# Reading an Antibody Interface, One Change at a Time

Target, a stress-response A/B barrel domain-containing protein from Clostridiaceae: MYTHVVLFRVKDPKDASTVAEVLRSMEGQIPELQGLEVGLNDISSQRNYDVVLITRFLSKEEMQRYQVSAYHQEQVLQRIRPLIAMSAAGDFPSA

Starting binder, an antibody Fv numbered sequentially along each chain (H: heavy, L: light): VH: QVQLQQWGAGLLKPSETLSLTCGVYGESVSSSDWSWVRQPPGKRLEWIGEILHTGFTWYHPSLKSRVTISLDMSKNQFSLNLTSVTAADTAVYFCARVSEDQGFTLGPWGQGTLVTVSS VL: DIQMTQSPSFVSASVGDRVTITCRASQGISFVLAWYQQKPGKAPKLVIYAASNLQSGVPSRFSGSGSGTEFTLTISSLQPEDFATYYCQHDYDHASFGQGTKLEIK

In silico complex, binder last:
């Protein structure tokens, strides 16, 4: 398995739920996507991000195919990018 | 110690296509997002656009119809094409790496290329 | 488009002086603002990101603050190498830069 995690900080706090909804819309739309979890931040801290994306794949190669897929680019990135102030990612092999 | 080196023709006639290339050293071009920015003589920096490591592109609305940014994985480079140039496109052009974890900041930068469009 | 206006456009100051430069956005841009230093004939260099974070390798005499529509860059004690043009940059709808503040030796 392979896990891709992204942390998002939004420009306007009210848009965190919109970002989460767009990310959750990937469920069932991208064949390579084996697991999908989207969380809204629940702890007020300067170091915390606003939205957490956890995605799981059979392999690193399948994660890379997910990233360039039409749904991910056209239905997700295009819609959330204007709402995002900053982001960070982690990618690792997992059980 | 990522370094960017850029090249391309610096003198164009109106209606020609501006074409610049940025070579990436110390990092794979597929490992980051990349941007082109220009600075007309004596004026502010103007963002042109960016290309994500996935190949997705964002362009300034005023340039979107004329601009293309591309990745070349085999040469570890990215490029800028700007069609139908006019004297208004005269500027120093810079390539830069994008850091999304700093708020989509730019750096390191290429050395800059002066592009002059004759009138 | 969100317009970025810097003030002053021009600062004449001496080594050792404290200088504050302001960047104002035409509408709120949250905290995501960067400051760049540019010397003649050179590419810009990142100084501050996310309004107040010091870029690695930048001297601690540089600091940034602000949020929403008004942001400041402060240099607490000018050094000879600090004379340059300074630009603010946001990424609210797309990357956009202020018109610059030229800091010259008095």
């Amino acid at each position: 398995m392979y896990t891709h995690v992204v942390l998002f900080r939004v420009k306007d706090p009210k848009d965190a739920s919109t970002v989460a909804e767009v990310l959750r819309s990937m469920e069932g739309q991208i064949p390579e996507l084996q697991g999908l979890e989207v969380g809204l931040n629940d702890i007020s801290s300067q170091r915390n991000y606003d939205v957490v994306l956890i995605t799981r794949f059979l392999s690193k190669e399948e994660m890379q195919r997910y990233q360039v897929s039409a749904y991910h680019q056209e239905q997700v990135l295009q819609r959330i990018r204007p709402l995002i102030a900053m982001s960070a990612a982690g990618d690792f092999p997992s059980a | 110690q990522v370094q960017l080196q850029q090249w391309g023709a610096g003198l164009l006639k109106p209606s020609e296509t501006l074409s610049l290339t940025c070579g990436v050293y110390g990092e794979s071009v597929s490992s980051s997002d990349w941007s082109w920015v220009r600075q007309p003589p004596g004026k502010r920096l103007e963002w042109i656009g960016e290309i994500l490591h996935t190949g997705f592109t964002w362009y300034h609305p005023s340039l979107k119809s004329r601009v293309t940014i591309s990745l070349d994985m085999s040469k570890n480079q990215f490029s800028l094409n700007l069609t139908s140039v006019t004297a208004a496109d005269t500027a120093v052009y810079f390539c830069a790496r994008v850091s999304e974890d700093q708020g989509f900041t730019l750096g390191p930068w290429g050395q800059g290329t002066l592009v002059t469009v004759s009138s | 488009d969100i317009q970025m206006t810097q003030s002053p456009s021009f600062v004449s100051a001496s080594v050792g002086d404290r200088v504050t430069i302001t960047c104002r956005a035409s509408q709120g841009i949250s905290f995501v603002l960067a400051w760049y230093q540019q010397k003649p004939g050179k590419a810009p260099k990142l100084v501050i990101y996310a309004a107040s974070n010091l870029q690695s390798g930048v001297p601690s005499r540089f600091s940034g603050s602000g949020s929403g529509t008004e942001f400041t860059l402060t240099i607490s004690s000018l050094q000879p190498e600090d004379f340059a043009t300074y630009y603010c940059q946001h990424d609210y709808d797309h990357a956009s830069f202020g018109q610059g503040t030229k800091l010259e030796i008095k």

Every structure here is modelled, and every verdict on binding is a prediction drawn from how the modelled interface rates; nothing has been measured.

## The heavy chain's second and third loops

Step 1. If H:F56L + H:G103P + H:F104M went into the binder, would its complex with the target be more or less stable?

Result: Less stable, by prediction, so the starting design remains the best design so far. In loop H2, H:Phe56 lies against target Gln73 and Gln78; leucine reaches Leu77 and Gln78 instead, and its backbone hydrogen-bonds to Gln73. In loop H3, proline gains contact with target Ala85 and Met86, but methionine only grazes Arg81, where H:Phe104 also covered Ile84 and Ala85. The salt bridge from L:Asp91 to target Arg81 disappears too. Lost aromatic surface may be part of the cause, though the three changes can't be separated.

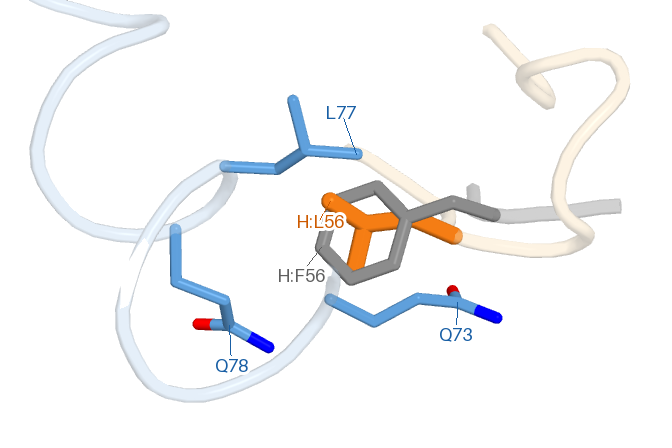
H:F56L beside target Gln73, Leu77 and Gln78, with the old side chain gray, the new one orange and the target's residues blue. Here and below, any dashes link polar atoms that lie close in one sampled model; the discussion ignores those that don't recur across predictions.

Step 2. How does binding shift, if at all, with the H:D101S variant?

Result: It doesn't shift, according to the prediction, and the best design so far stays as it is. H:Asp101, in loop H3, pairs backbone to backbone with target Ser87. The serine variant loses that hydrogen bond and merely skims Met86 and Ser87. The bond probably contributes little on its own.

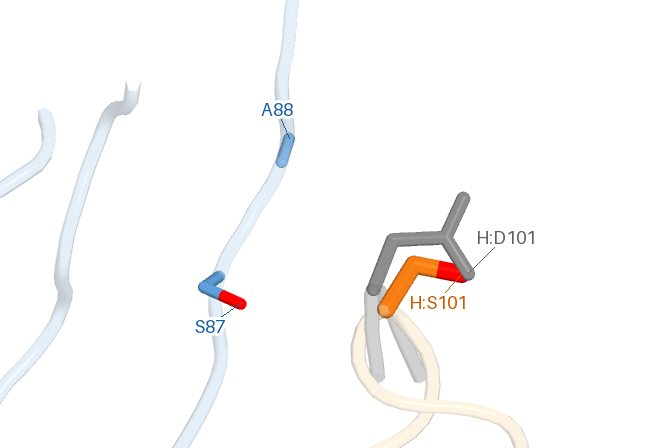
H:D101S near target Ser87 and Ala88.

Step 3. Tag the H:G103W variant with one of: better, worse, tie.

Result: Worse, and by a large predicted margin; the best design so far is kept. H:Gly103 sits in loop H3, just brushing target Ala85 and Met86. With tryptophan there, the model no longer settles on a reliable placement, so no new contacts can be read. The likely problem is size: a bulky ring system replaces no side chain at all.

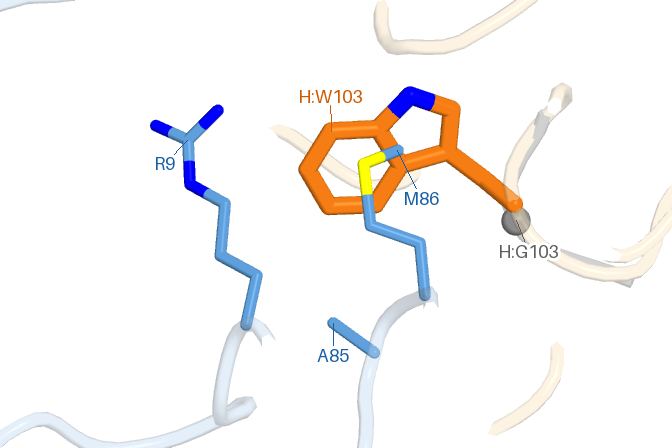
H:G103W laid onto the earlier design's pose, near target Arg9, Ala85 and Met86.

Step 4. Suppose H:F104H were introduced into the binder. What would happen to its binding?

Result: It would probably weaken, so the best design so far is unchanged. H:Phe104 touches target Arg81, Ile84 and Ala85, while histidine keeps only Arg81. A smaller, more polar ring presumably suits the nonpolar Ile84 and Ala85 less well.

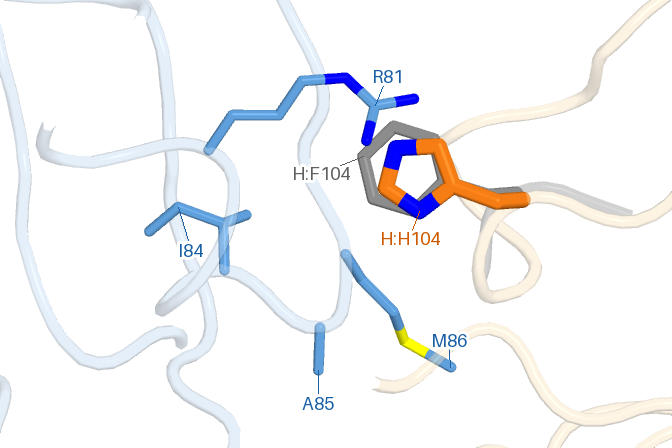
H:F104H with target Arg81, Ile84, Ala85 and Met86.

## Charges and polar contacts around Lys11, Arg81 and Ser87

Step 5. Would H:E50R + L:S30R + L:F31L make the complex with the target more or less stable?

Result: Much less stable, the prediction says, and the changes are dropped. H:Glu50, in loop H2, forms a salt bridge with target Arg81. In loop L1, the side chain of L:Ser30 hydrogen-bonds to the backbone of target Lys11, and L:Phe31 covers Arg9, Ala85 and Met86. The variant's pose is too uncertain to show what replaces these contacts. Two new arginines near target Arg81 and Lys11 would be expected to repel them, but no single change can be blamed.

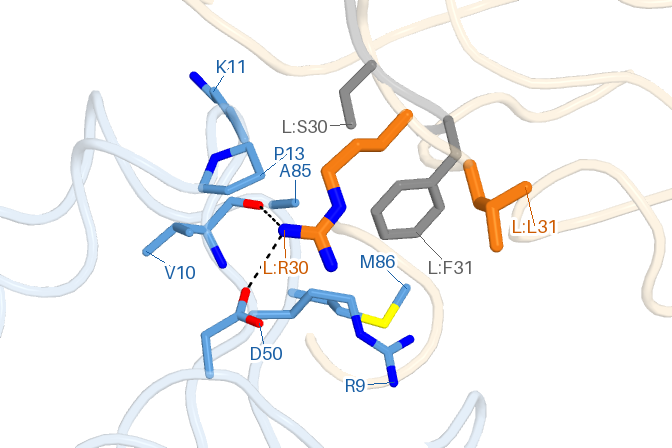
L:S30R and L:F31L near target Arg9, Lys11, Ala85 and Met86.

Step 6. Can you tell how binding shifts, if at all, with H:E100L?

Result: It shifts downward in the prediction, leaving the best design so far in place. H:Glu100, in loop H3, pairs with target Ser87 through its backbone and also rests against it. Leucine keeps the backbone pairing but loses the rest. A nonpolar side chain is probably a poor partner for polar serine.

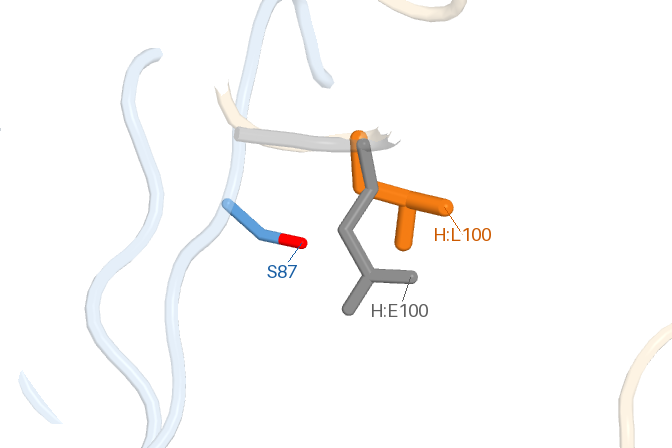
H:E100L beside target Ser87.

Step 7. Better, worse or tie: which tag fits the H:F56Q + H:G103F + H:F104R variant?

Result: Worse, with a large predicted drop, so the best design so far carries on. The contacts at stake are those of H:Phe56 with target Gln73 and Gln78, and of H:Phe104 with Arg81, Ile84 and Ala85. The model can't place the new side chains dependably. Arginine at H:104 probably repels target Arg81, but the group hides each change's share.

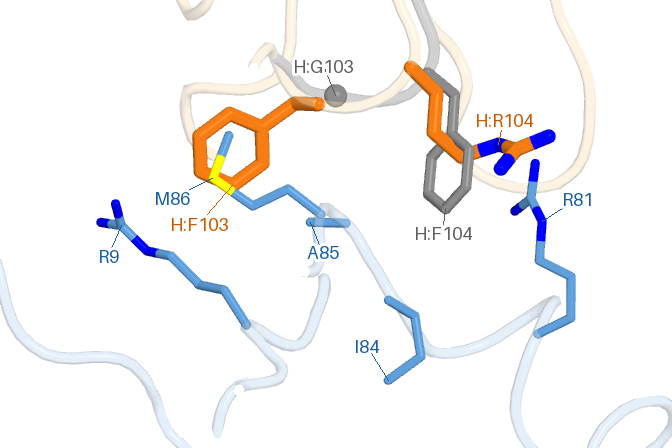
H:F104R and H:G103F laid onto the earlier design's pose, near target Arg81, Ile84, Ala85 and Met86.

Step 8. Suppose the binder carried H:E100Q. What would happen to its binding?

Result: Probably little change at all, and the best design so far is retained. Glutamine keeps the backbone pairing with target Ser87 and adds a side-chain hydrogen bond to it. Elsewhere H:Phe56 gains contact with target Leu77, while L:Phe31 loses Ala85. The negative charge seems dispensable here, as glutamine is polar but neutral.

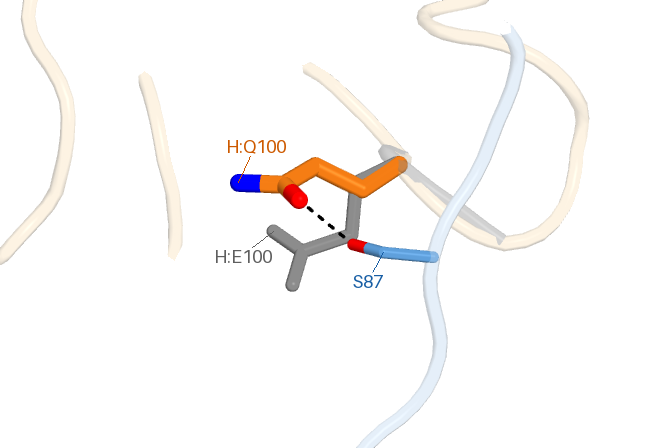
H:E100Q beside target Ser87.

## The third loops of both chains

Step 9. With H:Q102I + H:G103A + L:Y92H in the binder, is the complex more or less stable?

Result: Far less stable, as predicted, so none of the three is adopted. H:Gln102 and H:Gly103 make only passing contact with target Met86, the glycine also with Ala85. L:Tyr92, in loop L3, lies against target Lys11 and hydrogen-bonds to it through its backbone. The variant has no trustworthy pose, and the contacts can't say which change does the damage.

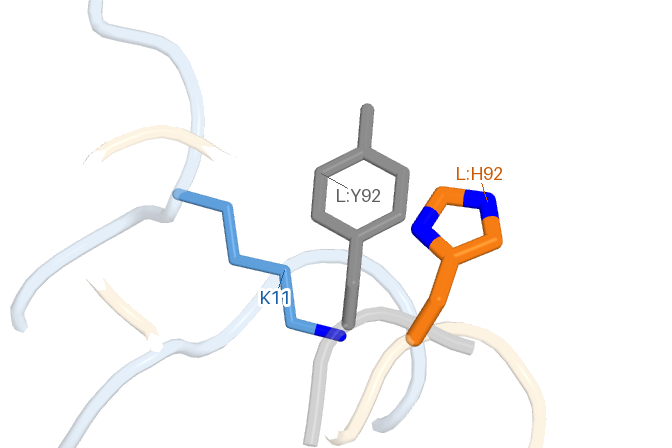
L:Y92H near target Lys11.

Step 10. In which direction, if any, does H:G103D shift binding?

Result: It shifts sharply downward in the prediction, and glycine stays in the best design so far. The starting residue just brushes target Ala85 and Met86; the aspartate version can't be positioned with confidence. A charged side chain is likely unwelcome beside these two nonpolar residues.

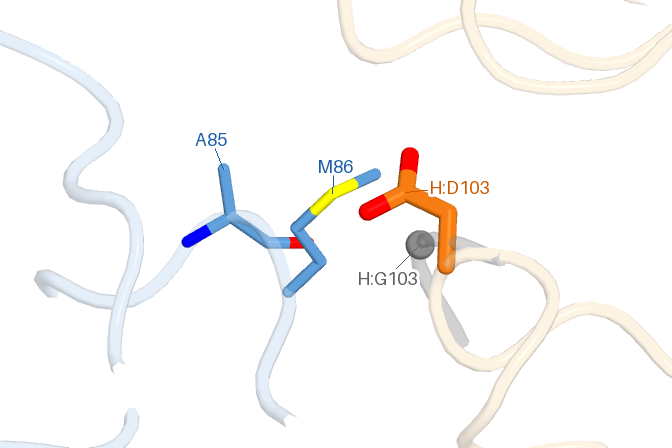
H:G103D laid onto the earlier design's pose, near target Ala85 and Met86.

## Light loop L1 and heavy loop H2

Step 11. Tag the L:V32R variant: better, worse or tie?

Result: Worse, again by a wide predicted margin, so the best design so far keeps its valine. L:Val32 sits in loop L1 against target Ala85. Once arginine replaces it, the modelled pose becomes unreliable. A long, charged side chain is probably a bad match for a spot filled by a small nonpolar one.

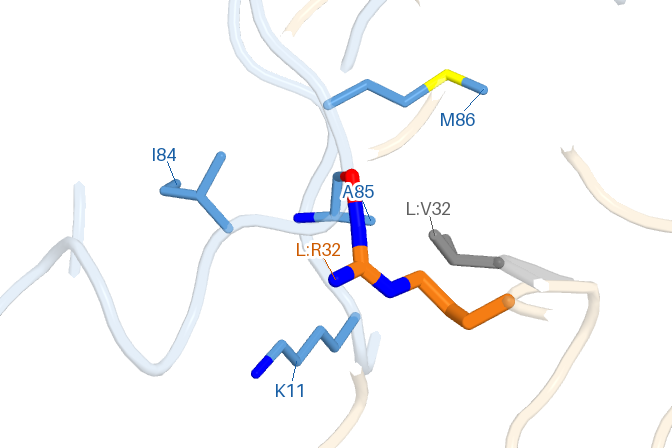
L:V32R near target Lys11, Ile84, Ala85 and Met86.

Step 12. What would happen to binding if H:T54W were introduced?

Result: Probably little change, so the best design so far is not replaced. H:Thr54, in loop H2, touches target Gln67 and hydrogen-bonds to Gln73 through both backbone and side chain. Tryptophan spreads over Gln67, Val68, His72 and Leu77, with side-chain hydrogen bonds to the backbone of Gln67 and to Gln73. However, the salt bridge between H:Glu50 and target Arg81 is lost, which may cancel the gain from a larger surface.

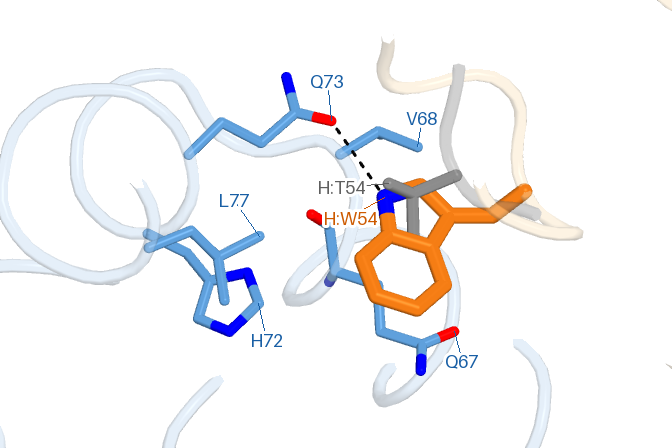
H:T54W among target Gln67, Val68, His72, Gln73 and Leu77.

## Heavy loop H3 against Ile84, Ala85 and Ser87

Step 13. If H:F104W went into the binder, would the complex be more or less stable?

Result: More stable, the prediction says, and this variant becomes the best design so far. Tryptophan stays against target Arg81 and Ile84, and its side chain hydrogen-bonds to the backbone of Ile84 and Ala85. Nearby, H:Phe56 trades Gln73 for Leu77 and Arg81, and L:Asp91 gains a salt bridge with target Lys11. Tryptophan likely helps by being large and aromatic yet able to hydrogen-bond, which phenylalanine's side chain can't do.

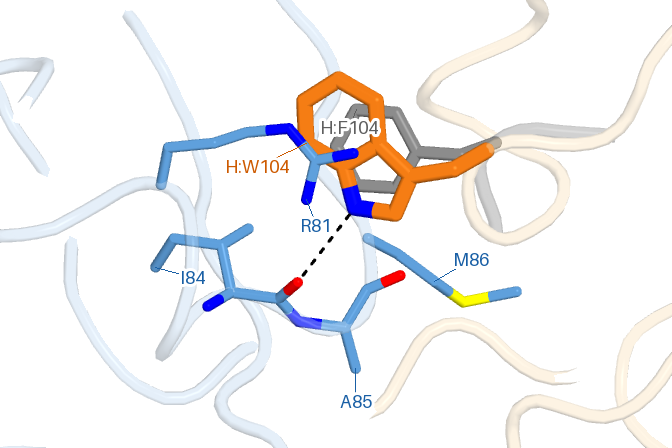
H:F104W near target Arg81, Ile84, Ala85 and Met86.

Step 14. How, if at all, does H:L52Y + H:G55F + H:E100D shift binding?

Result: It shifts upward in the prediction, and all three changes are carried forward in the new best design so far. In loop H2, H:Leu52 has no lasting contact, whereas tyrosine rests against target Leu77; phenylalanine at H:55 only skims Val68 and Gln73. Aspartate at H:100 keeps both the backbone and side-chain hydrogen bonds to Ser87. H:Trp58 gains Gln78, while H:Trp104 gives up its bond to Ala85. Tyrosine's added aromatic surface may help, but the gain belongs to the group.

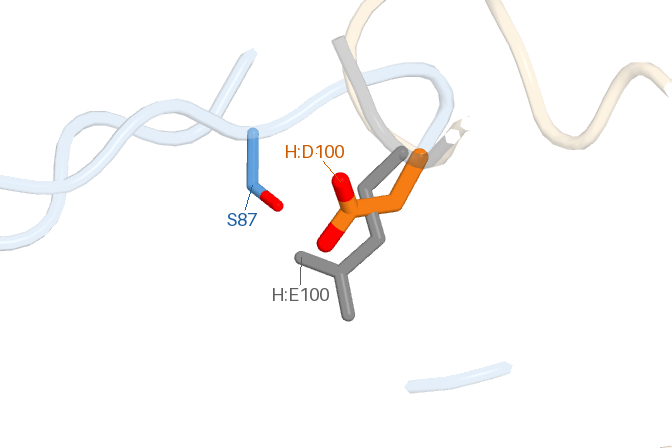
H:E100D beside target Ser87.

Step 15. Which tag suits the H:E50W + H:W104I + L:S30Q variant: better, worse or tie?

Result: Worse, by a large predicted margin, and the best design so far stands. The changes affect the salt bridge from H:Glu50 to target Arg81, the contacts of H:Trp104 with Arg81 and Ile84, and L:Ser30's contact with Lys11. No dependable pose shows what follows. Tryptophan at H:50 can't supply the negative charge that pairs with Arg81, a plausible but unisolated cause.

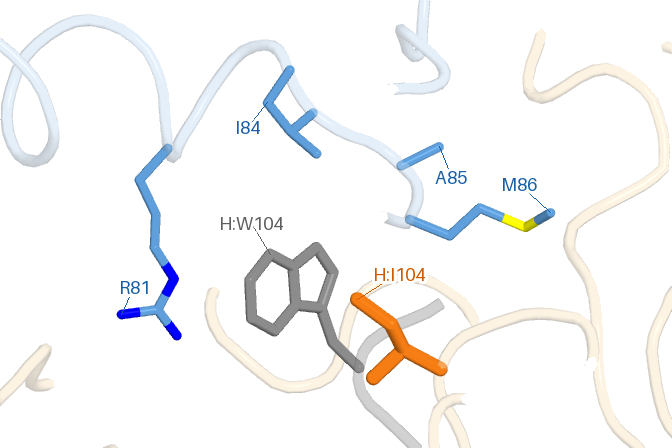
H:W104I near target Arg81, Ile84, Ala85 and Met86.

## The light chain's loops and the heavy chain's first two

Step 16. Suppose L:I29S were introduced. What would happen to binding?

Result: It would likely improve, and the serine variant becomes the best design so far. L:Ile29, in loop L1, has no steady contact with the target. Serine lies against target Lys11, and its side chain hydrogen-bonds to that residue's backbone. The small polar side chain probably helps by making a bond that isoleucine can't.

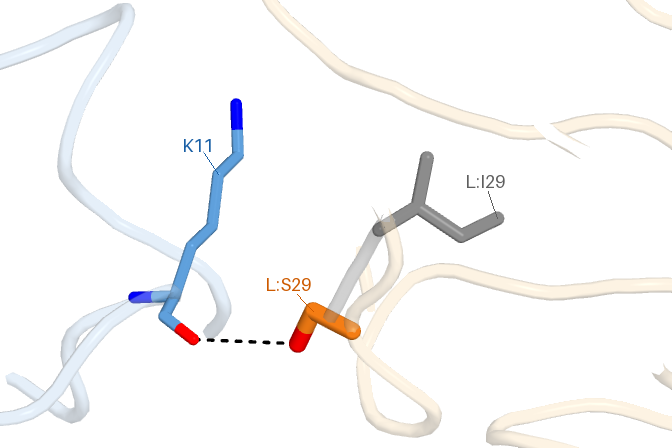
L:I29S near target Lys11.

Step 17. Does L:A51H leave the complex more or less stable?

Result: Far less stable, by prediction, so alanine remains in the best design so far. Position L:51, in loop L2, has no steady target contact with either residue. Farther off, H:Phe56 loses its backbone hydrogen bond to target Gln73, and H:Trp104 loses Ile84. These losses don't explain why a change at this distance matters so much.

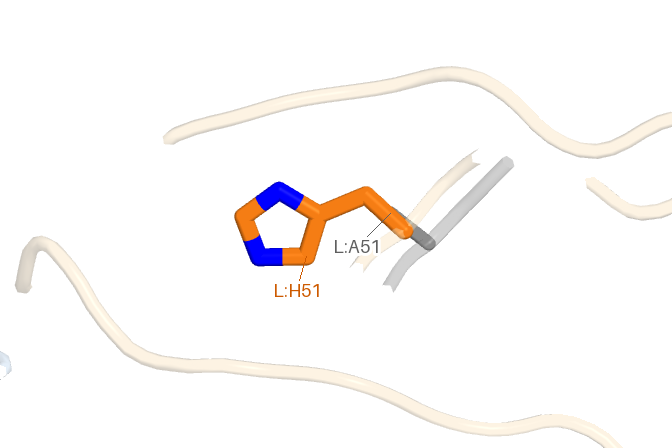
L:A51H, with no target residue close enough to be drawn.

Step 18. Which way does binding shift, if at all, with H:S31G + H:H53Q + L:A95L?

Result: It shifts strongly downward in the prediction, and the best design so far is unchanged. None of the three original residues, in loops H1, H2 and L3, holds a steady target contact, and only glutamine at H:53 comes near one, Gln67. H:Phe55 gains Gln67, Val68 and Gln73, but H:Tyr52 loses Leu77, and H:Thr54 loses Gln67 and its backbone bond to Gln73. The mixed contacts don't settle the cause.

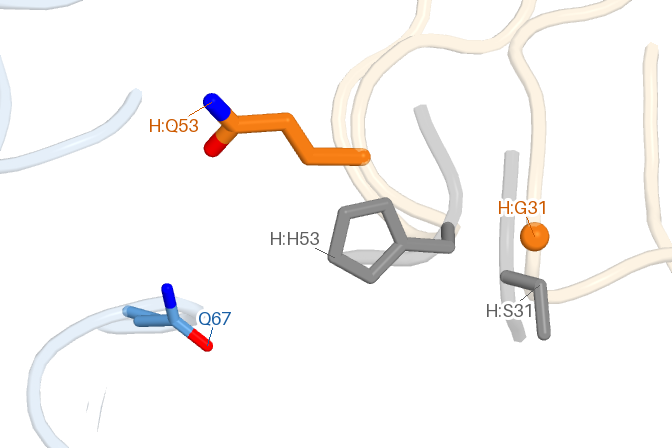
H:H53Q and H:S31G near target Gln67.

## The overall best design

The best design overall is the one reached with L:I29S, which also carries H:L52Y, H:G55F, H:E100D and H:F104W. It is predicted to bind far better than the start.

Final binder: VH: QVQLQQWGAGLLKPSETLSLTCGVYGESVSSSDWSWVRQPPGKRLEWIGEIYHTFFTWYHPSLKSRVTISLDMSKNQFSLNLTSVTAADTAVYFCARVSDDQGWTLGPWGQGTLVTVSS VL: DIQMTQSPSFVSASVGDRVTITCRASQGSSFVLAWYQQKPGKAPKLVIYAASNLQSGVPSRFSGSGSGTEFTLTISSLQPEDFATYYCQHDYDHASFGQGTKLEIK

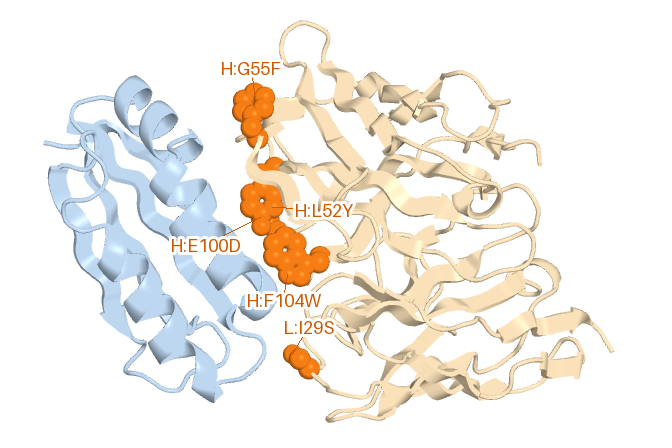
The whole final complex, with the target pale blue, the binder pale orange and the side chains that differ from the start shown as orange spheres.

## What this target wants from a binder

The predictions favor a large aromatic side chain at H:104, against target Arg81 and Ile84. Tryptophan does best there and histidine falls short; methionine, arginine and isoleucine appear only in losing groups. They also favor phenylalanine at H:56, though its replacements were never tested alone.

Near target Ser87, H:100 suits a polar side chain: glutamate and glutamine tie, aspartate belongs to a winning group, and leucine does worse. H:103 is best left as glycine, since every replacement sits in a losing variant, tryptophan and aspartate on their own.

Target Arg81 and Lys11 call for negative or neutral polar partners. H:Glu50 and L:Asp91 supply the charge, and serine at L:29 reaches Lys11's backbone. Added positive charge is best avoided: arginine fails alone at L:32, where small, nonpolar valine fits, and in groups at H:50, L:30 and H:104.

Some positions are forgiving, with H:D101S and H:T54W both predicted ties. Distance from the target is no guarantee of freedom, as L:A51H shows.